Editing a nanobody against a GGDEF domain protein

The target is a GGDEF domain-containing protein from Caldifermentibacillus hisashii: MMLDIDYFKSINDQYGHQSGNEILIQMSDLLREIVGNRGTLTRYGGEEFIIILPDVKKEEAIQMGESIRQTIENFSFYMHDNLADERKTISTKITVSIGVASAPADTDNAISLIRYADRALYLGAKRVGRNKVAEKSFLAI

The starting nanobody, numbered sequentially along its chain, is: QVQLVESGGALVQPGGSLRLSCAASGFTLSDYLTRWYRQAPGKEREWVAGMTPSGRWKSYEDSVKGRFTISRDDARNTVYLQMNSLKPEDTAVYYCNVLPFRNYWGQGTQVTVSS

Predicted structure:
């Protein structure tokens, strides 16, 4: 799975980059709690995460992705307003978009697997409203 | 065999308190994210509270925040929902659930808040 934090640039613009880093730390911790020993969590970029679930069929991975999306949506995140005159703690809600690809269903290559998940994320979730789980079947191939 | 059994629902007066229990069998509850949902008559099932395996993350639906508390007893393999300052709008069947097995729902336990 490829996961991207929705509207992350807006958090940085409104509250400062340190507030964005506070969100990233909390997201990493929450995702580690959810994934546990069932898979591997890796930060892929500034606001993107990769979750690898070994021995999981595509349909189960999609259901897991939807469970992750709902959990994140329901949990509160905390940050300091680093652009305000008086530094204070703010509670906020965060959503994520998720792209799912599976081997062997989508590809038998580990590099292509990441690429297919990223394309599913971009085309199937981020372009169509965010806060969604998408799979390869939404791709124009 | 995986099983979740909710209990502790009752009829209570407004302002009262109640503690719901969800006993798990066939797996260790503290390895999973645990959730409470509720469903009022004629309404969709709605999320109420959640807790991570470590217990470091707890979250609540806005209308119950400050009144409801999720907790867990690992020795009893049981998750609880402590409900204080109960209101008529809290009347519902309450369910527990775990990730990633979101399809495991018990029969639920009825909570009725009425004067």
């Amino acid at each position: 799975m490829m996961l991207d934090i929705d509207y992350f640039k807006s958090i940085n613009d409104q509250y400062g980059h340190q507030s964005g880093n506070e969100i990233l730390i909390q997201m990493s911790d929450l995702l580690r709690e959810i994934v546990g020993n069932r898979g591997t969590l890796t930060r892929y970029g500034g606001e993107e995460f990769i979750i690898i679930l070994p021995d999981v069929k595509k349909e189960e991975a999609i259901q897991m992705g939807e469970s992750i999306r709902q959990t994140i949506e329901n949990f509160s995140f905390y940050m300091h307003d680093n652009l305000a005159d008086e530094r204070k703690t703010i509670s906020t809600k965060i959503t994520v978009s998720i792209g799912v690809a599976s081997a062997p269903a989508d590809t038998d290559n580990a590099i292509s697997l990441i690429r297919y998940a990223d394309r599913a994320l971009y085309l199937g979730a981020k372009r169509v409203g965010r806060n969604k789980v998408a799979e390869k079947s939404f791709l124009a191939i | 065999q995986v099983q979740l059994v909710e209990s502790g629902g009752a009829l209570v007066q407004p302002g009262g308190s109640l503690r719901l229990s969800c006993a798990a069998s066939g797996f260790t509850l503290s390895d999973y994210l645990t959730r409470w949902y509720r469903q009022a008559p004629g309404k969709e099932r709605e999320w109420v509270a959640g807790m991570t395996p470590s217990g470091r993350w707890k979250s609540y639906e806005d209308s119950v925040k400050g009144r409801f508390t999720i907790s867990r007893d690992d020795a009893r393999n049981t998750v609880y929902l402590q409900m204080n300052s109960l209101k008529p709008e809290d009347t519902a069947v309450y369910y527990c659930n775990v990730l990633p097995f979101r399809n495991y729902w018990g029969q639920g336990t009825q909570v009725t808040v009425s004067s």

All structures and outcomes here are model predictions, and none has been tested experimentally.

1. Ser54Pro + Leu99Arg. In CDR2, Ser54 hydrogen-bonds to target Glu33 through backbone and side chain, while Leu99 in CDR3 rests against target Ser67. In the model, the pair appears highly detrimental to binding. No reliable pose emerges, perhaps because proline has neither a hydroxyl nor a backbone NH to offer, though Arg99 may contribute.

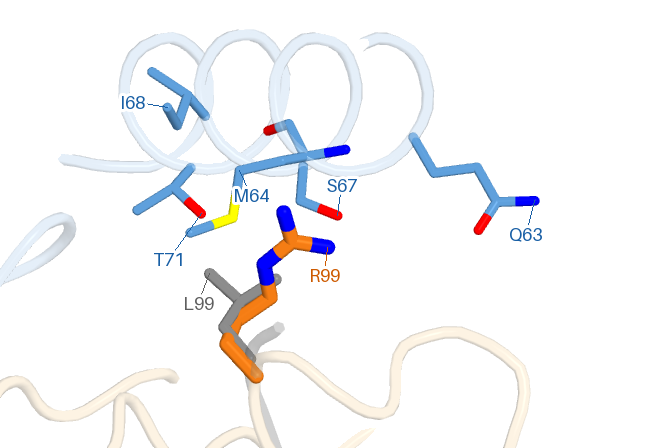
Leu99Arg overlaid on the earlier pose near target Gln63, Met64 and Ser67, with the old side chain gray, the new one orange and target residues blue. The close-ups each come from a single predicted structure, whose polar contacts are dashed; some don't hold up in repeat predictions, and the text doesn't count them.

2. Asp31Ser + Tyr32Ala. In CDR1, Asp31 grazes target Arg38 and Tyr32 leans on it. All told, the variant is predicted to bind about as well as the incumbent, still the starting design. Ala32 nearly loses touch with Arg38, but Ser31 makes a backbone hydrogen bond to it, and binder Arg35 and Tyr37 bond to target Ser67 and Gln70. Gains and losses may cancel, and neither edit is kept.

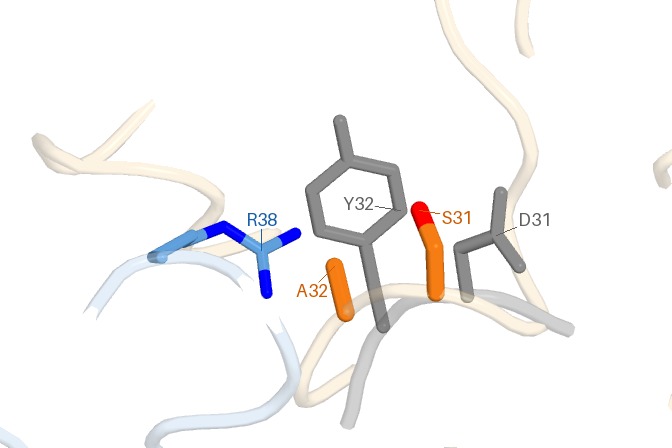
Asp31Ser + Tyr32Ala beside target Arg38.

3. Asp31Thr + Ser54Ala. Asp31 only brushes target Arg38, whereas Ser54 is hydrogen-bonded to target Glu33. As far as predicted binding goes, the pair is very harmful. The model cannot place the variant with confidence. Losing the serine hydroxyl beside a carboxylate is a plausible cause, though the edits are not separated.

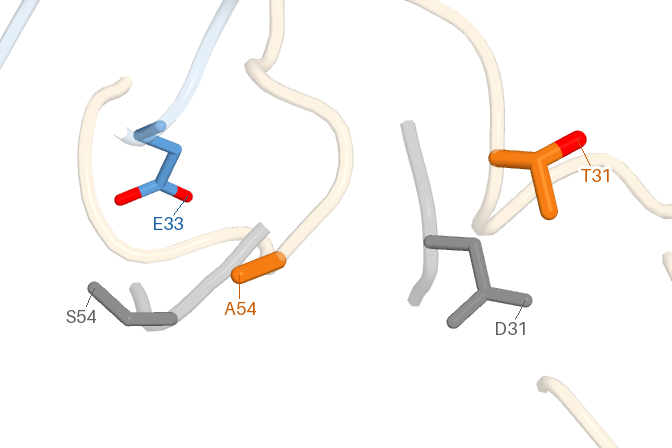
Asp31Thr + Ser54Ala with target Glu33.

4. Asp31Phe + Leu33Gln + Thr52Arg. Asp31 skims target Arg38, binder Leu33 lies against target Phe75, and Thr52 in CDR2 meets both Phe75 and target Glu33. Computationally, this binder compares very unfavorably with the incumbent. Its pose is uncertain. Glutamine may suit the aromatic ring less than leucine does, and arginine may be too long for threonine's spot.

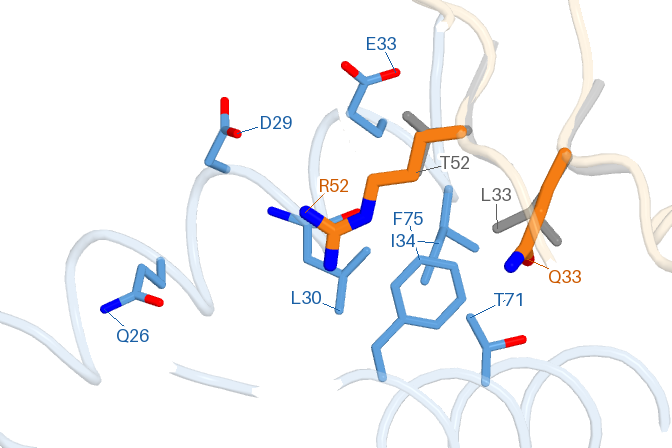
Leu33Gln + Thr52Arg overlaid on the earlier pose near target Leu30, Glu33 and Phe75.

5. Tyr32Phe. The tyrosine sits against target Arg38. This edit appears strongly detrimental to predicted binding, leaving no dependable pose. The contacts don't explain why: only a hydroxyl is removed, and alanine was tolerated here alongside Asp31Ser.

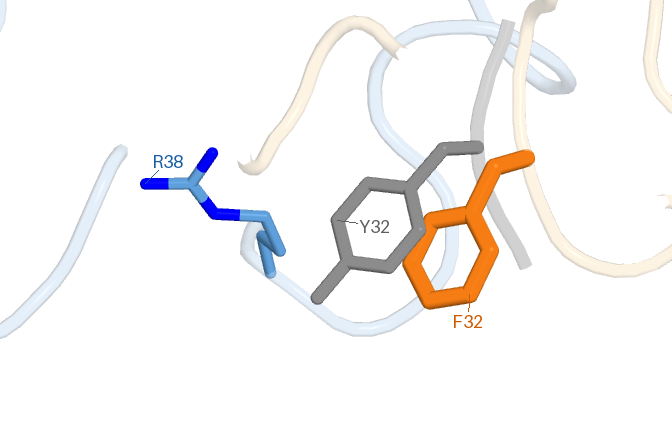
Tyr32Phe next to target Arg38.

6. Gly50Ser + Arg56Leu + Arg102Lys. In CDR2, Gly50 grazes target Phe75 and Arg56 forms salt bridges with target Asp29 and Glu33. Arg102 in CDR3 lightly touches the target helix around Gln63 and Ser67. Overall, the variant is expected to bind far more weakly. It finds no settled position, possibly because leucine leaves the acidic patch without its positive partner.

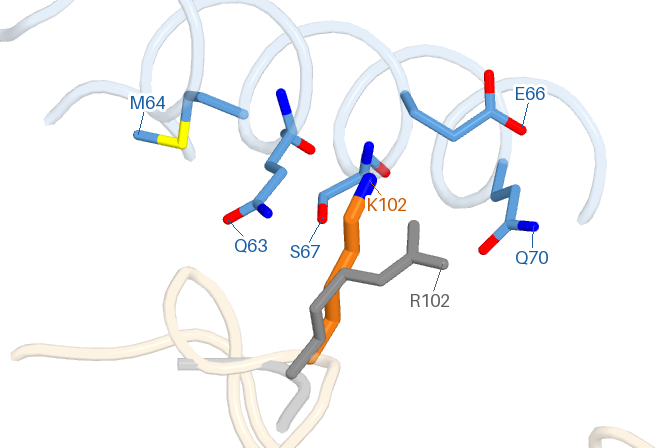
Arg102Lys overlaid on the earlier pose near target Gln63, Glu66, Ser67 and Gln70.

7. Tyr32His + Leu99Phe + Pro100Tyr. Tyr32 contacts target Arg38, Leu99 contacts target Ser67, and Pro100 sits against target Arg38 and Met64. For modelled binding, the trio is roughly neutral. His32 lets go of the target, while Phe99 spreads across Gln63, Met64 and Ser67. Tyr100 and binder Phe101 rest on Arg38, and Thr52 bonds to target Glu33. These gains may just offset the loss in CDR1, and the incumbent stays.

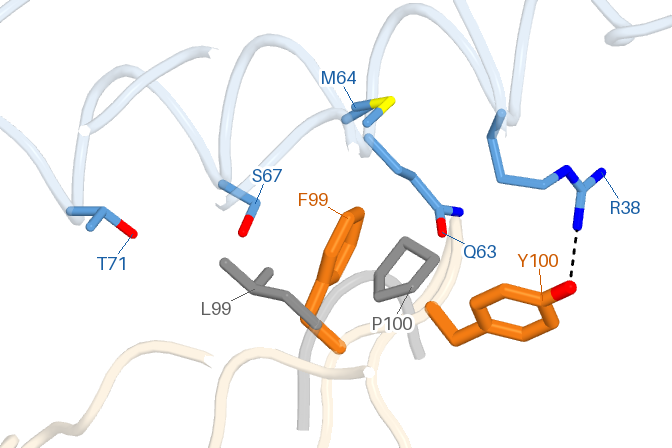
Leu99Phe + Pro100Tyr among target Arg38, Gln63, Met64 and Ser67.

8. Met51Gln + Trp57His + Asn103Gln. Met51 in CDR2 and Asn103 in CDR3 just reach target Phe75 and Gln63, respectively. Trp57 nestles among target Gln26, Leu30, Phe75 and Phe77 and hydrogen-bonds to Asp29. In the calculations, this binder fares much worse than the incumbent, with no trustworthy pose. Histidine is probably too small and polar to replace the indole in this largely hydrophobic patch.

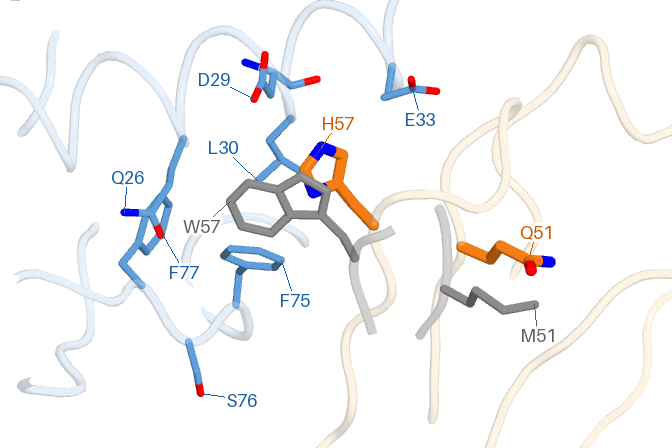
Met51Gln + Trp57His near target Asp29, Leu30, Phe75 and Phe77.

9. Tyr32Val + Pro53Val + Arg56Tyr. Tyr32 leans on target Arg38, Pro53 lies against target Glu33, and Arg56 pairs with Asp29 and Glu33. The combination appears severely detrimental in the model, which cannot settle on a complex. Position 56 again loses its charge, though removing proline could also loosen CDR2.

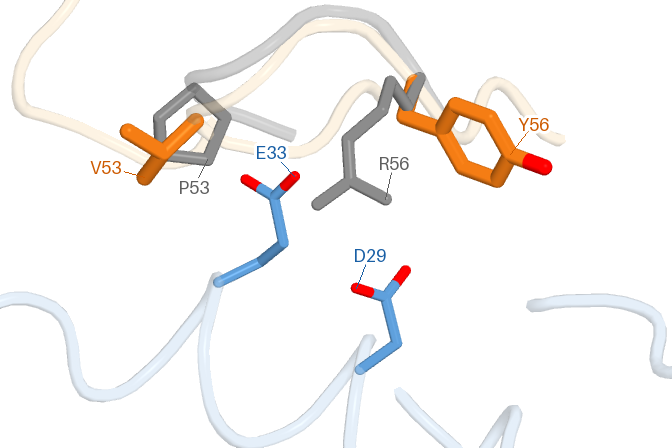
Pro53Val + Arg56Tyr overlaid on the earlier pose beside target Asp29 and Glu33.

10. Arg56Lys + Pro100Tyr. Arg56 bridges target Asp29 and Glu33, and Pro100 touches target Arg38 and Met64. All told, the variant is predicted to bind more strongly, and it becomes the incumbent. Lys56 keeps the salt bridge to Asp29 only, while Thr52 gains a hydrogen bond to Glu33. Tyr100 bonds to Arg38 through the backbone, Phe101 settles against the same arginine, and Tyr37 bonds to target Gln70. Replacing proline may free CDR3 to fit better, but neither edit can take sole credit.

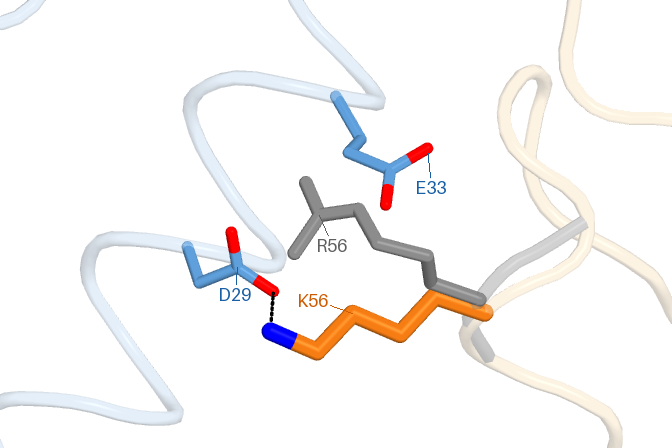
Arg56Lys with target Asp29 and Glu33.

11. Ser54Arg + Phe101Glu. Ser54 hydrogen-bonds to target Glu33, and Phe101 lies against target Arg38 and Val56. Where predicted binding is concerned, the pair is detrimental. Arg54 keeps the backbone bond but loses the side-chain one, and Trp57 slips off target Phe77. Glu101 leaves the ring's former partners for target Glu60, where like charges may repel.

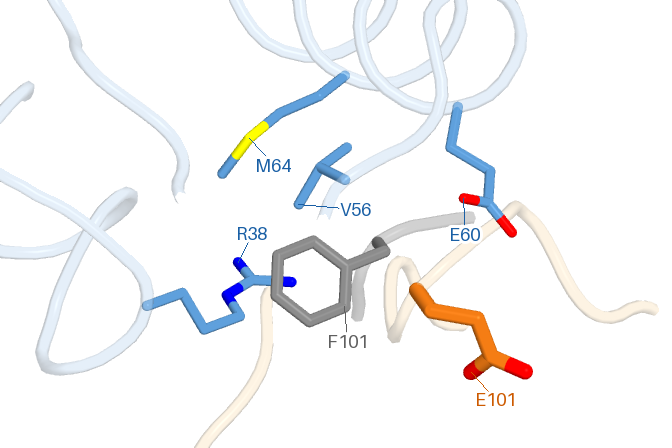
Phe101Glu among target Arg38, Val56 and Glu60.

12. Trp57Ile + Tyr100Ser + Asn103His. Trp57 covers the patch around target Leu30, Phe75 and Phe77, Tyr100 makes its backbone bond to target Arg38, and Asn103 now hydrogen-bonds to target Ser67. Computationally, this binder falls far short of the incumbent and has no convincing pose. Isoleucine is hydrophobic, but it lacks tryptophan's broad face and its NH for target Asp29, which may matter most here.

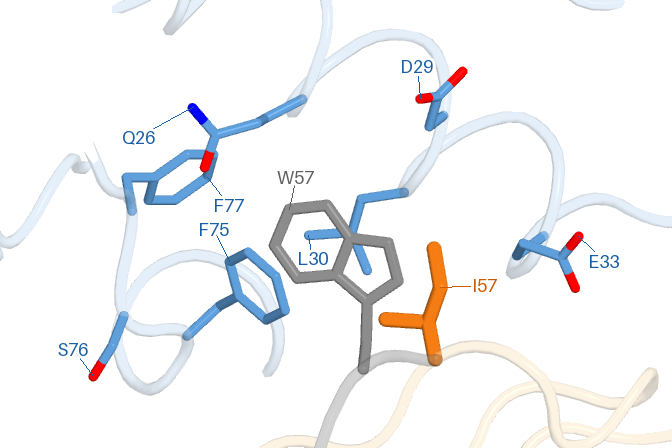
Trp57Ile near target Asp29, Leu30, Phe75 and Phe77.

13. Ser59Arg. This CDR2 serine touches target Phe75 and hydrogen-bonds to the backbone of Asn74. The edit appears beneficial to predicted binding and joins the incumbent. Arg59 stays against Phe75 but bonds to the backbone of target Ser76 instead, while Thr52 loses its Phe75 contact. The long side chain probably suits this loop because it can lie along the ring and still reach a carbonyl.

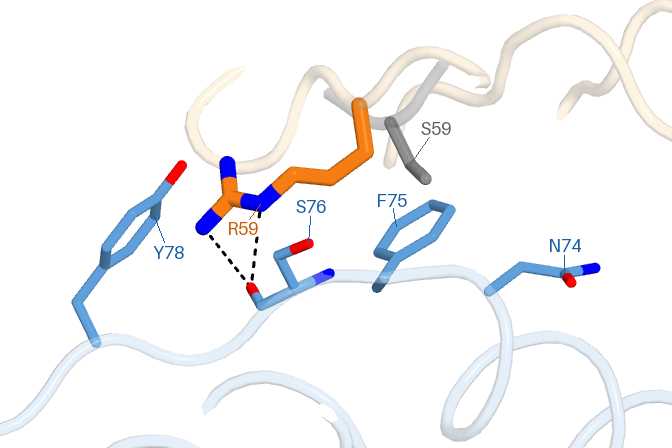
Ser59Arg beside target Asn74, Phe75, Ser76 and Tyr78.

14. Arg59His + Tyr100Phe + Arg102Lys. Arg59 engages target Phe75 and Ser76, Tyr100 has its backbone bond to target Arg38, and Arg102 brushes target Gln63. Taken together, the edits are expected to weaken binding greatly. The placement becomes unreliable. Histidine may not reach Ser76, but the shorter serine held a pose, so length alone is not the explanation.

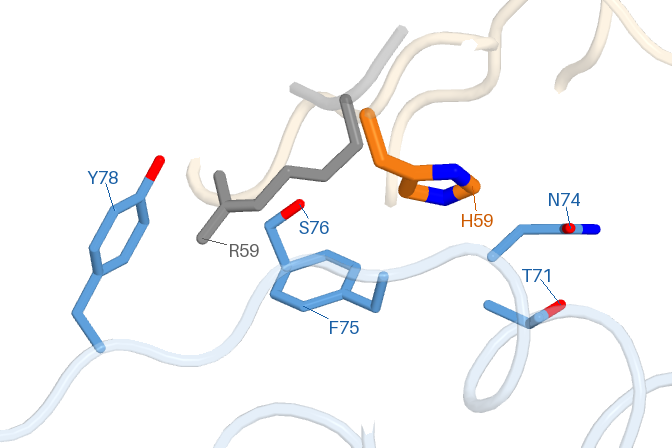
Arg59His near target Phe75, Ser76 and Tyr78.

15. Lys58Ile + Tyr100Ile + Asn103Asp. Lys58 in CDR2 has no lasting target contact, Tyr100 bonds through the backbone to target Arg38, and Asn103 bonds to target Ser67. For binding as modelled, the trio is beneficial, and it makes the new incumbent. Both hydrogen bonds survive, Ile58 remains out of contact, and Lys56 now also lies against target Asp29. Position 100 apparently needs no ring, but such similar contacts leave the gain largely unexplained.

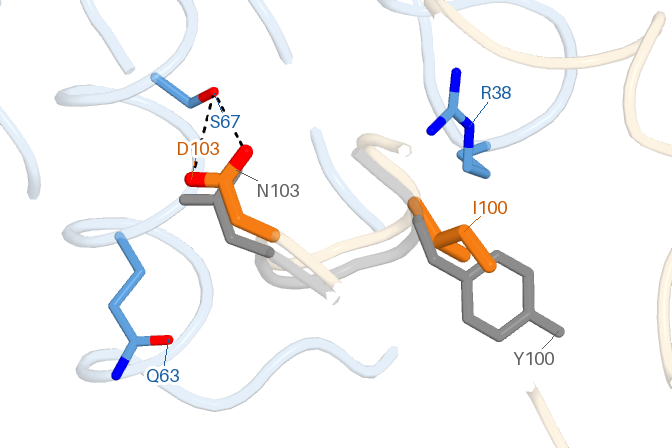
Tyr100Ile + Asn103Asp with target Arg38, Gln63 and Ser67.

16. Thr52Arg. Thr52 sits against target Glu33 and hydrogen-bonds to it. Computationally, the variant compares very poorly with the incumbent, and no clear pose remains. Arginine's charge complements glutamate, so the likelier trouble is bulk in a space that fits a short hydroxyl side chain.

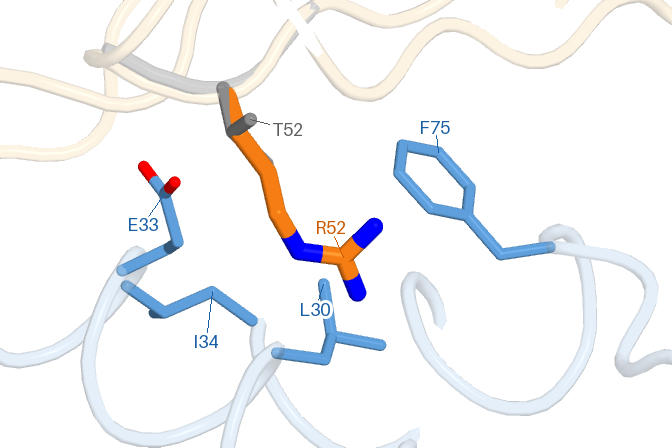
Thr52Arg overlaid on the earlier pose near target Leu30, Glu33, Ile34 and Phe75.

17. Ser54Glu + Leu99Phe. Ser54 bonds to target Glu33, while Leu99 now contacts target Met64 and Ser67 and makes a backbone bond to Arg38. The pair appears highly detrimental to predicted binding, and the model loses confidence in the complex. Phe99 was tolerated in trial 7, albeit with different neighbors, so suspicion falls on placing one glutamate against another.

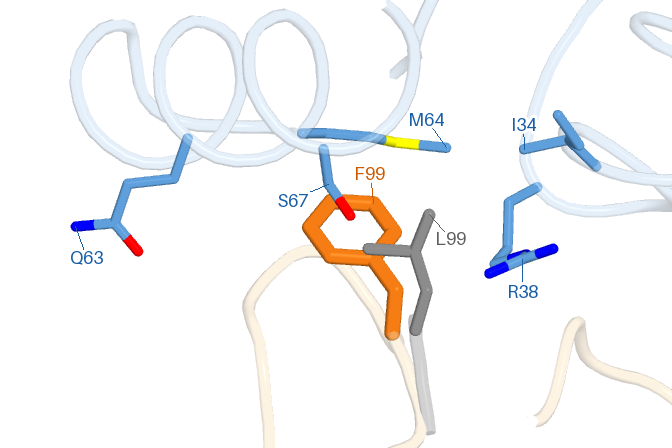
Leu99Phe overlaid on the earlier pose near target Arg38, Met64 and Ser67.

The best design comes from trial 15 and carries Arg56Lys + Lys58Ile + Ser59Arg + Pro100Ile + Asn103Asp. It has a confidently modelled interface and is predicted to bind far better than the start: QVQLVESGGALVQPGGSLRLSCAASGFTLSDYLTRWYRQAPGKEREWVAGMTPSGKWIRYEDSVKGRFTISRDDARNTVYLQMNSLKPEDTAVYYCNVLIFRDYWGQGTQVTVSS

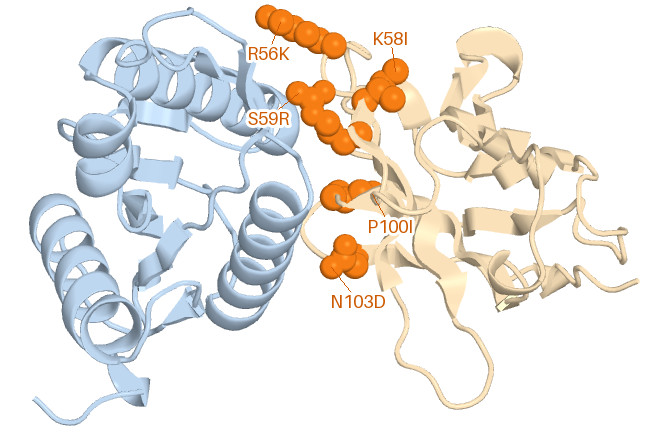
The final complex, with the target pale blue, the binder pale orange and the changed side chains as orange spheres.

Against this target, the predictions favor a CDR2 that serves both an acidic helix and the hydrophobic patch beside it. That means small hydroxyl side chains at 52 and 54 for target Glu33, a positive charge at 56 for Asp29, and tryptophan at 57 against Leu30, Phe75 and Phe77. Arginine at 59, the one gain traced to a single edit, lies along target Phe75 and Tyr78 and bonds to the Ser76 backbone.

In CDR3, they favor backbone hydrogen bonds from 99 and 100 to target Arg38, leucine at 99 against Met64, phenylalanine at 101 against Arg38 and Val56, and a small polar partner at 103 for Ser67. Binder Tyr32, Leu33, Arg35 and framework Trp47 complete the interface.

The edits to avoid on their own are arginine at 52 and phenylalanine at 32. The predictions also argue against replacing Ser54, shrinking Trp57, neutralizing position 56 or putting an acid at 101, though those changes were only seen in combination with others.